The target is a type II toxin-antitoxin system HicB family antitoxin from Enterobacteriaceae: MKHLKYKGYLGTVEPDFENNILHGNLAFIRDLVTFEAETLADLEREFKTSVDLYLQSCVEDGKEPDAPFKGVFNVRLDPELGTGKRSH

The starting binder is an antibody Fv, its heavy and light chains each numbered sequentially: VH: QVQLVQSGAEVKKPGASVKVSCKASGYTFIAYSLNWMRQAPGQGLEWMGWIQVYKGKPTYADKFQGRVTFTLDTSISTAYMELSRLRSDDTAVYYCARPRGFFGYGTASDIWGQGTLVTVSS VL: DVVMTQSPLSLPVTLGQPASISCRSSQSLLDSNGNTFLHWYLQKPGQSPQLLIYEVSNRASGVPDRFSGSGSGTDFTLKISRVEAEDVGVYYCMQSTYSPSTFGQGTKLEIK

All structures and outcomes described here are computed predictions, and none has been tested at the bench.

The first round makes heavy F102L, and computed binding goes down. Heavy Phe102, in CDR-H3, rests against target Asp31, Val33 and Tyr54, while its backbone forms hydrogen bonds with the backbone of target Leu32 and Thr34. Leucine is also hydrophobic, but the variant has no reliably predicted pose, so the loss cannot be traced to a particular contact. The starting sequence remains the working design.

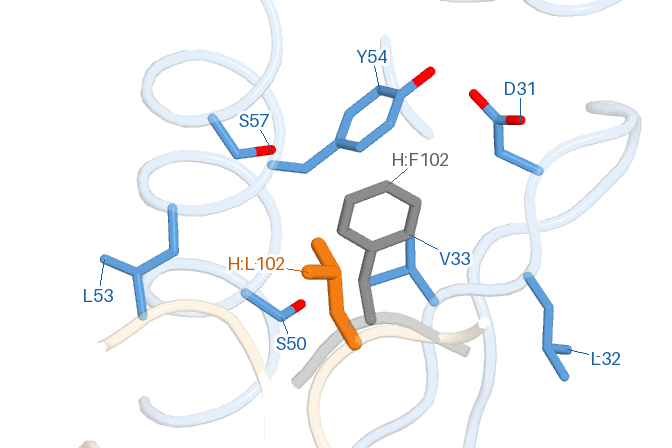
Heavy F102L near target Asp31, Val33 and Tyr54, with the old side chain in gray, the new one in orange and target residues in blue. The close-ups each come from a single predicted structure, whose polar contacts are dashed; the text goes by what most predictions agree on, which may be fewer bonds.

Round 2 tries light E55L, and computed binding goes down sharply. Light Glu55, in CDR-L2, only grazes target Leu32, yet with leucine in its place the complex cannot be modelled with confidence. So faint a contact does not explain so large a loss. The glutamate may support the antibody's own loop structure, and it stays.

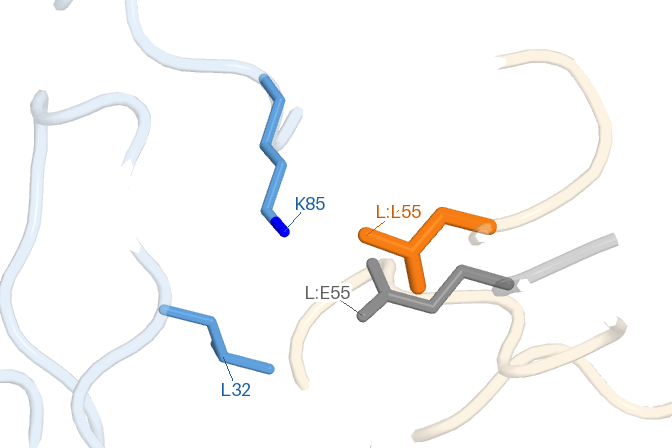
Light E55L with target Leu32 and Lys85.

With heavy F102V in round 3, computed binding goes up. Valine gives up the contact with target Asp31 but keeps those with Val33 and Tyr54, preserves the backbone pairing and adds a hydrogen bond to Thr34. The pose shifts: heavy Arg100 meets target Leu32 and heavy Tyr105 meets target Glu36, while heavy Thr28 loses its bonds to target Asp61. Smaller size alone is an unlikely reason, given the leucine result. Valine's β-branched shape may favor the extended backbone that pairs with the target's strand. The substitution enters the working design.

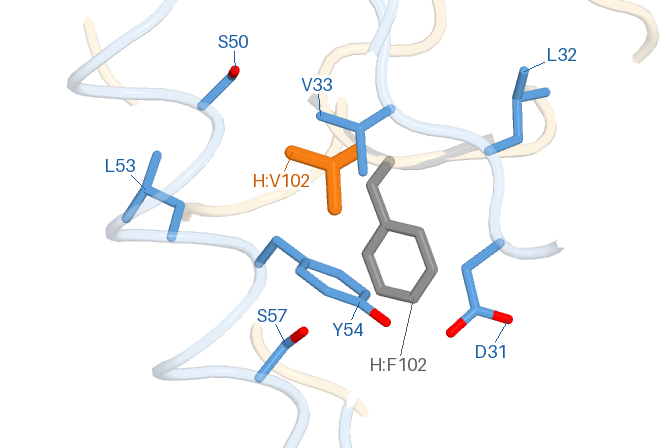
Heavy F102V among target Asp31, Leu32, Val33 and Tyr54.

Round 4 combines heavy Y54H + R100N, and computed binding goes down. In CDR-H2, heavy Tyr54 lies on the helical target residues Thr49 and Leu53; histidine keeps Leu53 but exchanges Thr49 for a hydrogen bond to Glu46. Heavy Asn100 hardly reaches target Leu32, which the longer arginine lay against. The binder shifts and makes new contacts with target Glu36 and Leu53. Reduced packing at the substituted sites may outweigh these, though neither change can be blamed alone. Both are dropped.

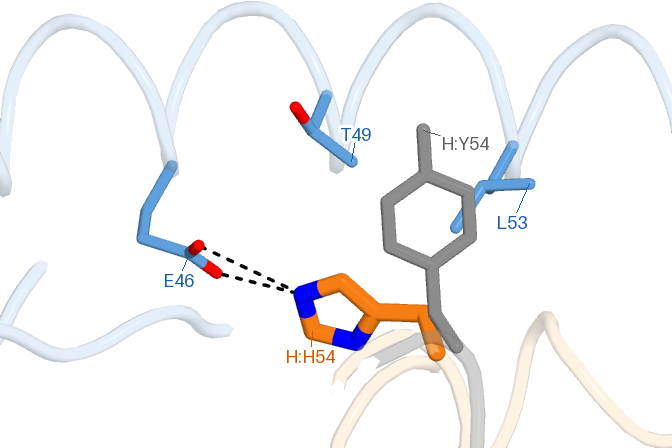
Heavy Y54H beside target Glu46, Thr49 and Leu53.

Heavy G104S + Y105R follows in round 5, and computed binding goes down. Both original residues use their backbones to hydrogen-bond with target Thr34, and the tyrosine also leans on Glu36. In the variant, heavy Ser104 bonds to target Thr34 and heavy Arg105 forms a salt bridge with target Glu36, but those backbone bonds are gone, as is one from heavy Val102. Disturbing this network may cost more than the charge pair returns. The working design is unchanged.

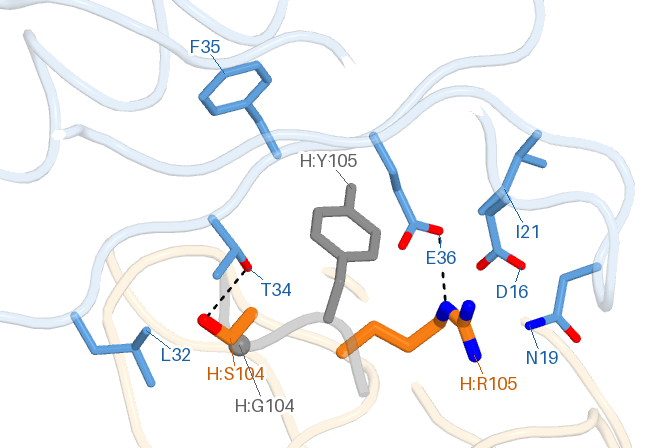
Heavy G104S + Y105R near target Thr34, Phe35 and Glu36.

In round 6, heavy V102Y + G104R sends computed binding down. Tyrosine reproduces the valine's contacts, while arginine replaces the glycine's backbone bond to target Thr34 with packing on that residue and a hydrogen bond to His23. As the pose moves, heavy Phe103 leaves target Phe35 and heavy Tyr105 loses its bond to target Thr34. This round and the previous one suggest that the loop needs glycine at heavy 104, although neither isolates it. The pair is set aside.

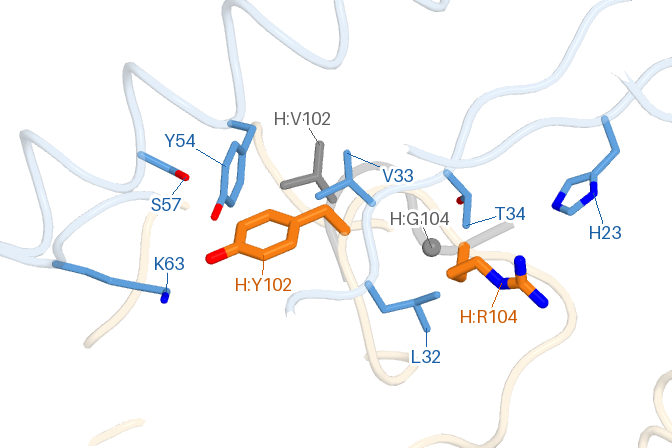
Heavy V102Y + G104R with target His23, Val33, Thr34 and Tyr54.

Round 7 pairs heavy K55H + light D31R, and computed binding goes up. Heavy His55 stays against target Glu46, with a hydrogen bond in place of the lysine's salt bridge. In CDR-L1, light Asp31 holds a negative charge close to target Glu18, whereas arginine forms salt bridges with target Asp16 and Glu36. Relief of repulsion on this acidic surface is a plausible reason for the gain, but the two contributions cannot be separated. Both substitutions are carried forward.

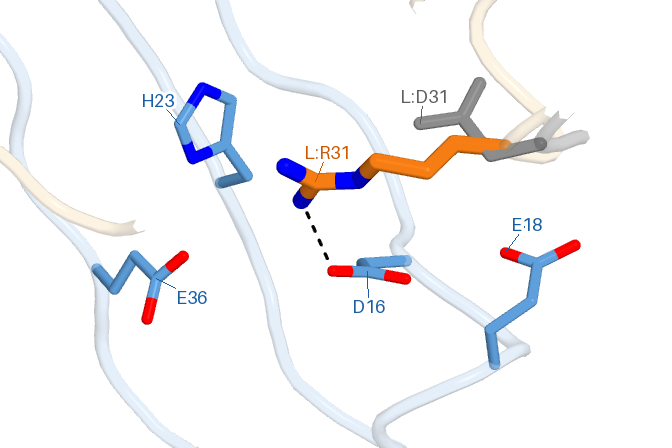
Light D31R among target Asp16, Glu18, His23 and Glu36.

Round 8 takes heavy Y105R alone, and computed binding goes up. The tyrosine, by now lying along target Thr34, Phe35 and Glu36, gives way to an arginine that makes a salt bridge with Glu36. Some backbone bonding to target Thr34 is lost, but heavy Thr28 regains target Asp61 and heavy Phe103 regains target Glu46. A positive side chain appears to suit this acidic neighborhood, and it joins the working design. The result casts suspicion on G104S in round 5, although the surrounding sequence has changed since then.

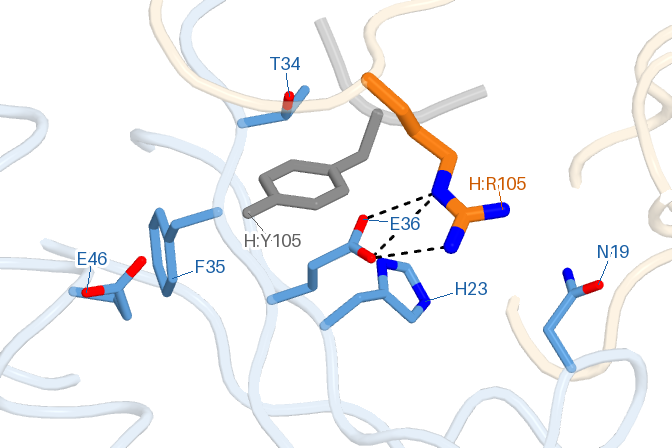
Heavy Y105R beside target Thr34, Phe35 and Glu36.

When round 9 introduces heavy F103N, computed binding goes down. The phenylalanine spans the target's strand and helix, touching Phe35, Glu46, Thr49, Ser50 and Leu53. Asparagine instead offers hydrogen bonds to target Ser50 and, through its backbone, Thr34. Polar groups must shed water to form such bonds, so these probably repay little of the lost aromatic packing. Phenylalanine is retained.

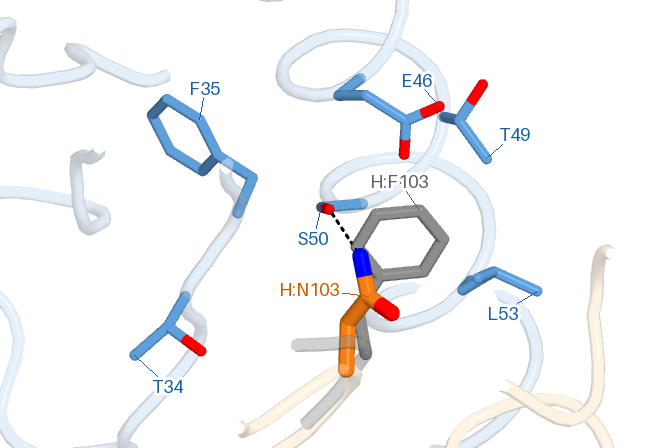
Heavy F103N surrounded by target Thr34, Phe35, Glu46, Thr49, Ser50 and Leu53.

Round 10 makes heavy T28N + Y54S, and computed binding goes down steeply. Both original residues engage the target's helix: heavy Thr28, in CDR-H1, touches target Ser57 and hydrogen-bonds to Glu60 and Asp61, while heavy Tyr54 covers target Thr49 and Leu53. The variant yields no dependable pose, leaving its contacts unknown. Loosening two holds on one helix could explain the loss, and neither substitution is kept.

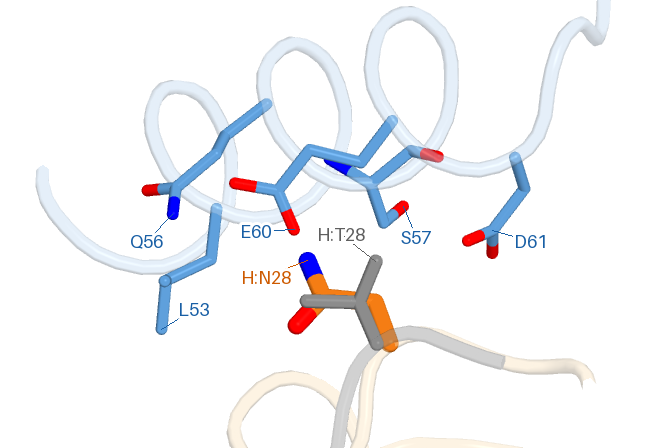
Heavy T28N, with the variant laid onto the earlier design's pose, near target Ser57, Glu60 and Asp61.

With heavy G101I + V102F in round 11, computed binding goes down. Isoleucine presses on target Leu32 and Thr34, where glycine only brushed Leu32, and phenylalanine recovers target Asp31. However, heavy Gly104 and Gly106 lose backbone hydrogen bonds to target Thr34, so the added bulk seems to unseat the loop. This agrees with the preference for valine in round 3, but leaves the isoleucine's own effect unresolved. The pair is discarded.

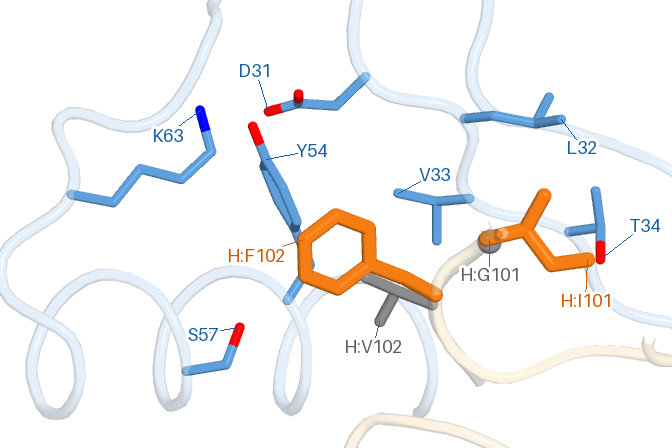
Heavy G101I + V102F with target Asp31, Leu32, Val33, Thr34 and Tyr54.

Round 12 tests heavy G106S, and computed binding goes down. The glycine's backbone bonds to target Thr34, whereas serine makes no lasting contact with the target. Farther away, heavy Thr28 loses its bonds to target Asp61. Glycine allows backbone angles that other residues resist, which may be what this part of CDR-H3 requires, and it stays in place.

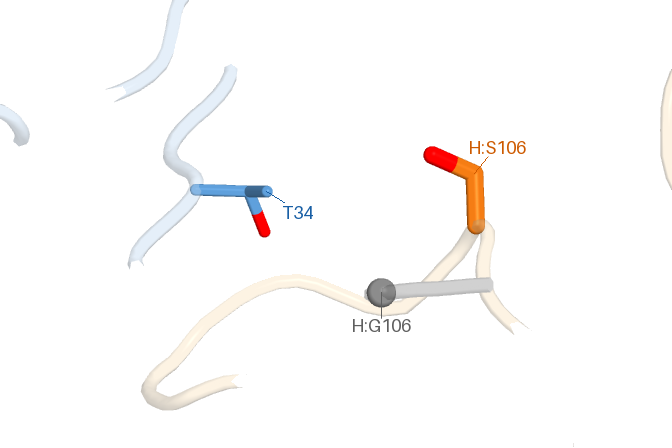
Heavy G106S next to target Thr34.

Heavy I30V, in round 13, leaves computed binding about the same. Isoleucine rests on target Leu53, and valine, one carbon shorter, scarcely reaches it. Light Ser32 also loses contacts with target Pro15 and Phe17. None of these interactions appears decisive, and the working design keeps isoleucine.

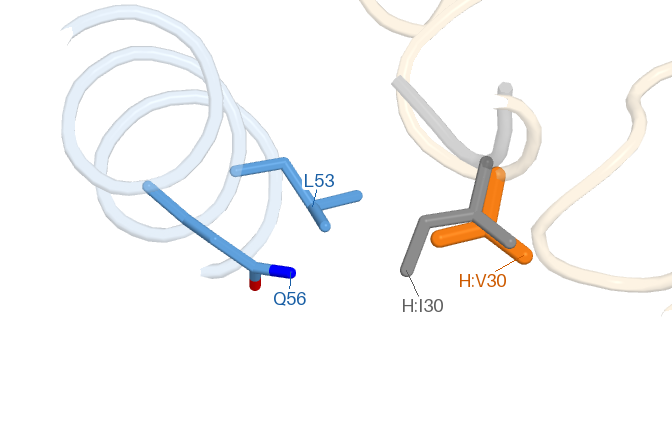
Heavy I30V near target Leu53 and Gln56.

Round 14 brings heavy R105G + light R31D, and computed binding goes down by a wide margin. Heavy Arg105 pairs with target Glu36, while light Arg31 pairs with target Asp16 and hydrogen-bonds to His23; neither replacement holds a steady contact. The pose shifts, and heavy Thr28 and Gly106 lose hydrogen bonds too. Removing two positive charges and adding a negative one probably makes a poor match for the acidic surface. Both arginines remain.

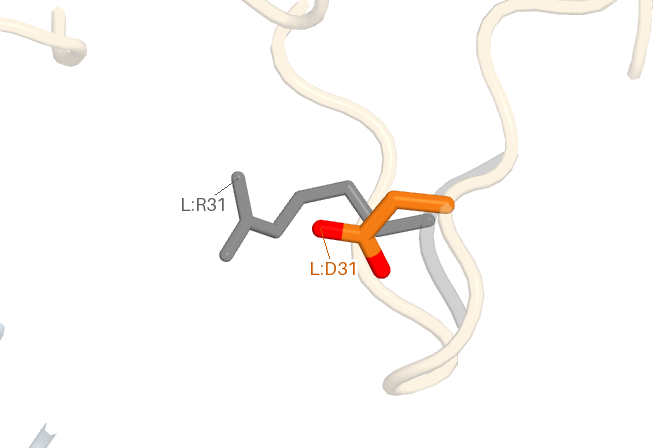
Light R31D, with the old binder laid onto the new pose and no target residue close enough to be drawn.

After light Y98G in round 15, computed binding is essentially unchanged. The CDR-L3 tyrosine lies against target Glu18, and glycine gives up that contact. The salt bridges of heavy Arg105 and light Arg31 also disappear, while heavy Arg105 gains a backbone bond to target Thr34 and heavy Thr107 meets target Leu32. The ring seems dispensable, perhaps because other contacts compensate. The substitution is not adopted.

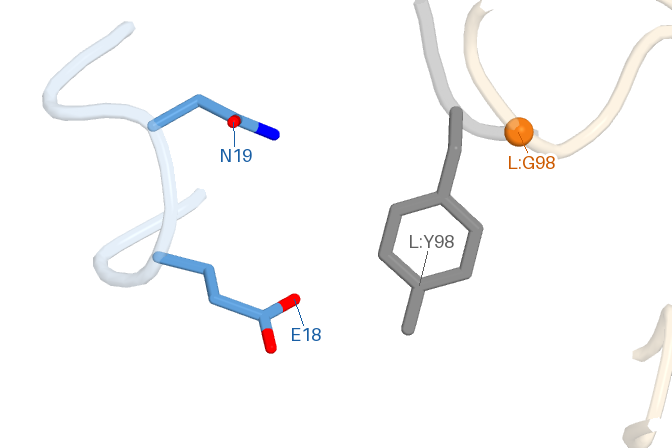
Light Y98G beside target Glu18 and Asn19.

Round 16 combines light R31L + T97Y, and computed binding holds about level. Leucine loses the arginine's links to target Asp16 and His23, but light Tyr97 settles on those same residues, abandoning the threonine's contacts with target Glu18 and Asn19. The tyrosine may make up for the arginine, or avoiding a negative charge at light 31 may matter more than forming a salt bridge. The working design stands.

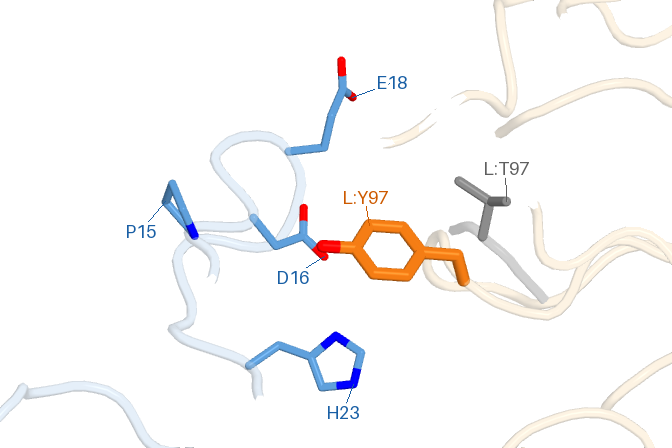
Light T97Y with target Pro15, Asp16, Glu18 and His23.

In round 17, heavy I30L makes no appreciable difference to computed binding. Like valine, leucine only skims target Leu53, where isoleucine fits more closely. Heavy Arg105 trades its salt bridge for backbone bonds to target Thr34 and Glu36, and light Arg31 loses its bridge to target Asp16, again suggesting that the exact charge pairs are replaceable. Isoleucine stays.

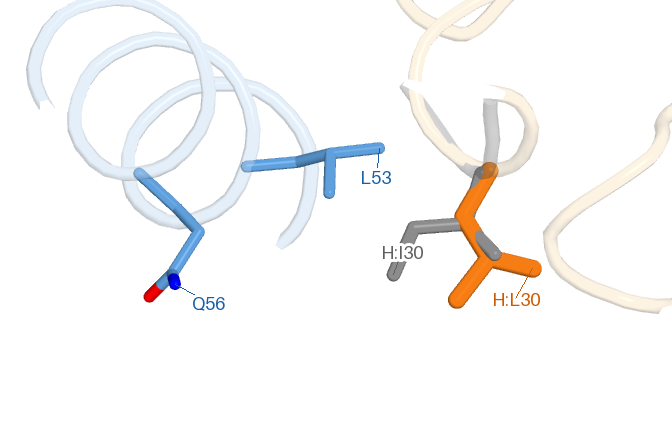
Heavy I30L near target Leu53 and Gln56.

The best design overall is the one from round 8, whose predicted binding is far better than at the start. It carries heavy K55H + F102V + Y105R and light D31R: VH: QVQLVQSGAEVKKPGASVKVSCKASGYTFIAYSLNWMRQAPGQGLEWMGWIQVYHGKPTYADKFQGRVTFTLDTSISTAYMELSRLRSDDTAVYYCARPRGVFGRGTASDIWGQGTLVTVSS VL: DVVMTQSPLSLPVTLGQPASISCRSSQSLLRSNGNTFLHWYLQKPGQSPQLLIYEVSNRASGVPDRFSGSGSGTDFTLKISRVEAEDVGVYYCMQSTYSPSTFGQGTKLEIK

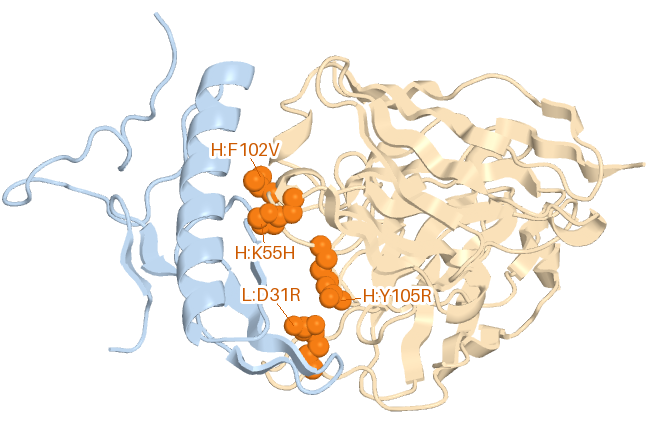
The whole final complex, with the target in pale blue, the binder in pale orange and side chains that differ from the start as orange spheres.

The predictions favor a binder whose CDR-H3 pairs its backbone with target Leu32 and Thr34. Heavy 102 does better with compact, β-branched valine than with phenylalanine or leucine, while heavy 103 prefers an aromatic ring between strand and helix to a small polar group. Glycine is favored at heavy 106 and probably at 104, where the evidence comes only from paired substitutions. Extra side-chain contacts in this loop are no guarantee of a gain.

Along the target's helix, the favored set is a small hydrogen-bonding threonine at heavy 28, an aromatic tyrosine at heavy 54 and histidine at heavy 55, though none was tested alone. Facing target Asp16, Glu18 and Glu36, the predictions favor arginine at heavy 105 and a non-acidic residue at light 31, either arginine or leucine accompanied by light Tyr97. Overall charge compatibility seems to count for more than any one salt bridge.

Heavy 30 accepts all three aliphatic residues tried, and light 98 can do without its ring. The changes to avoid are those that crowd the CDR-H3 backbone, strip aromatic packing from the helix or bring negative charge toward the acidic patch. Light Glu55 is also best kept, since leucine there carries a large predicted cost despite how little the position touches the target.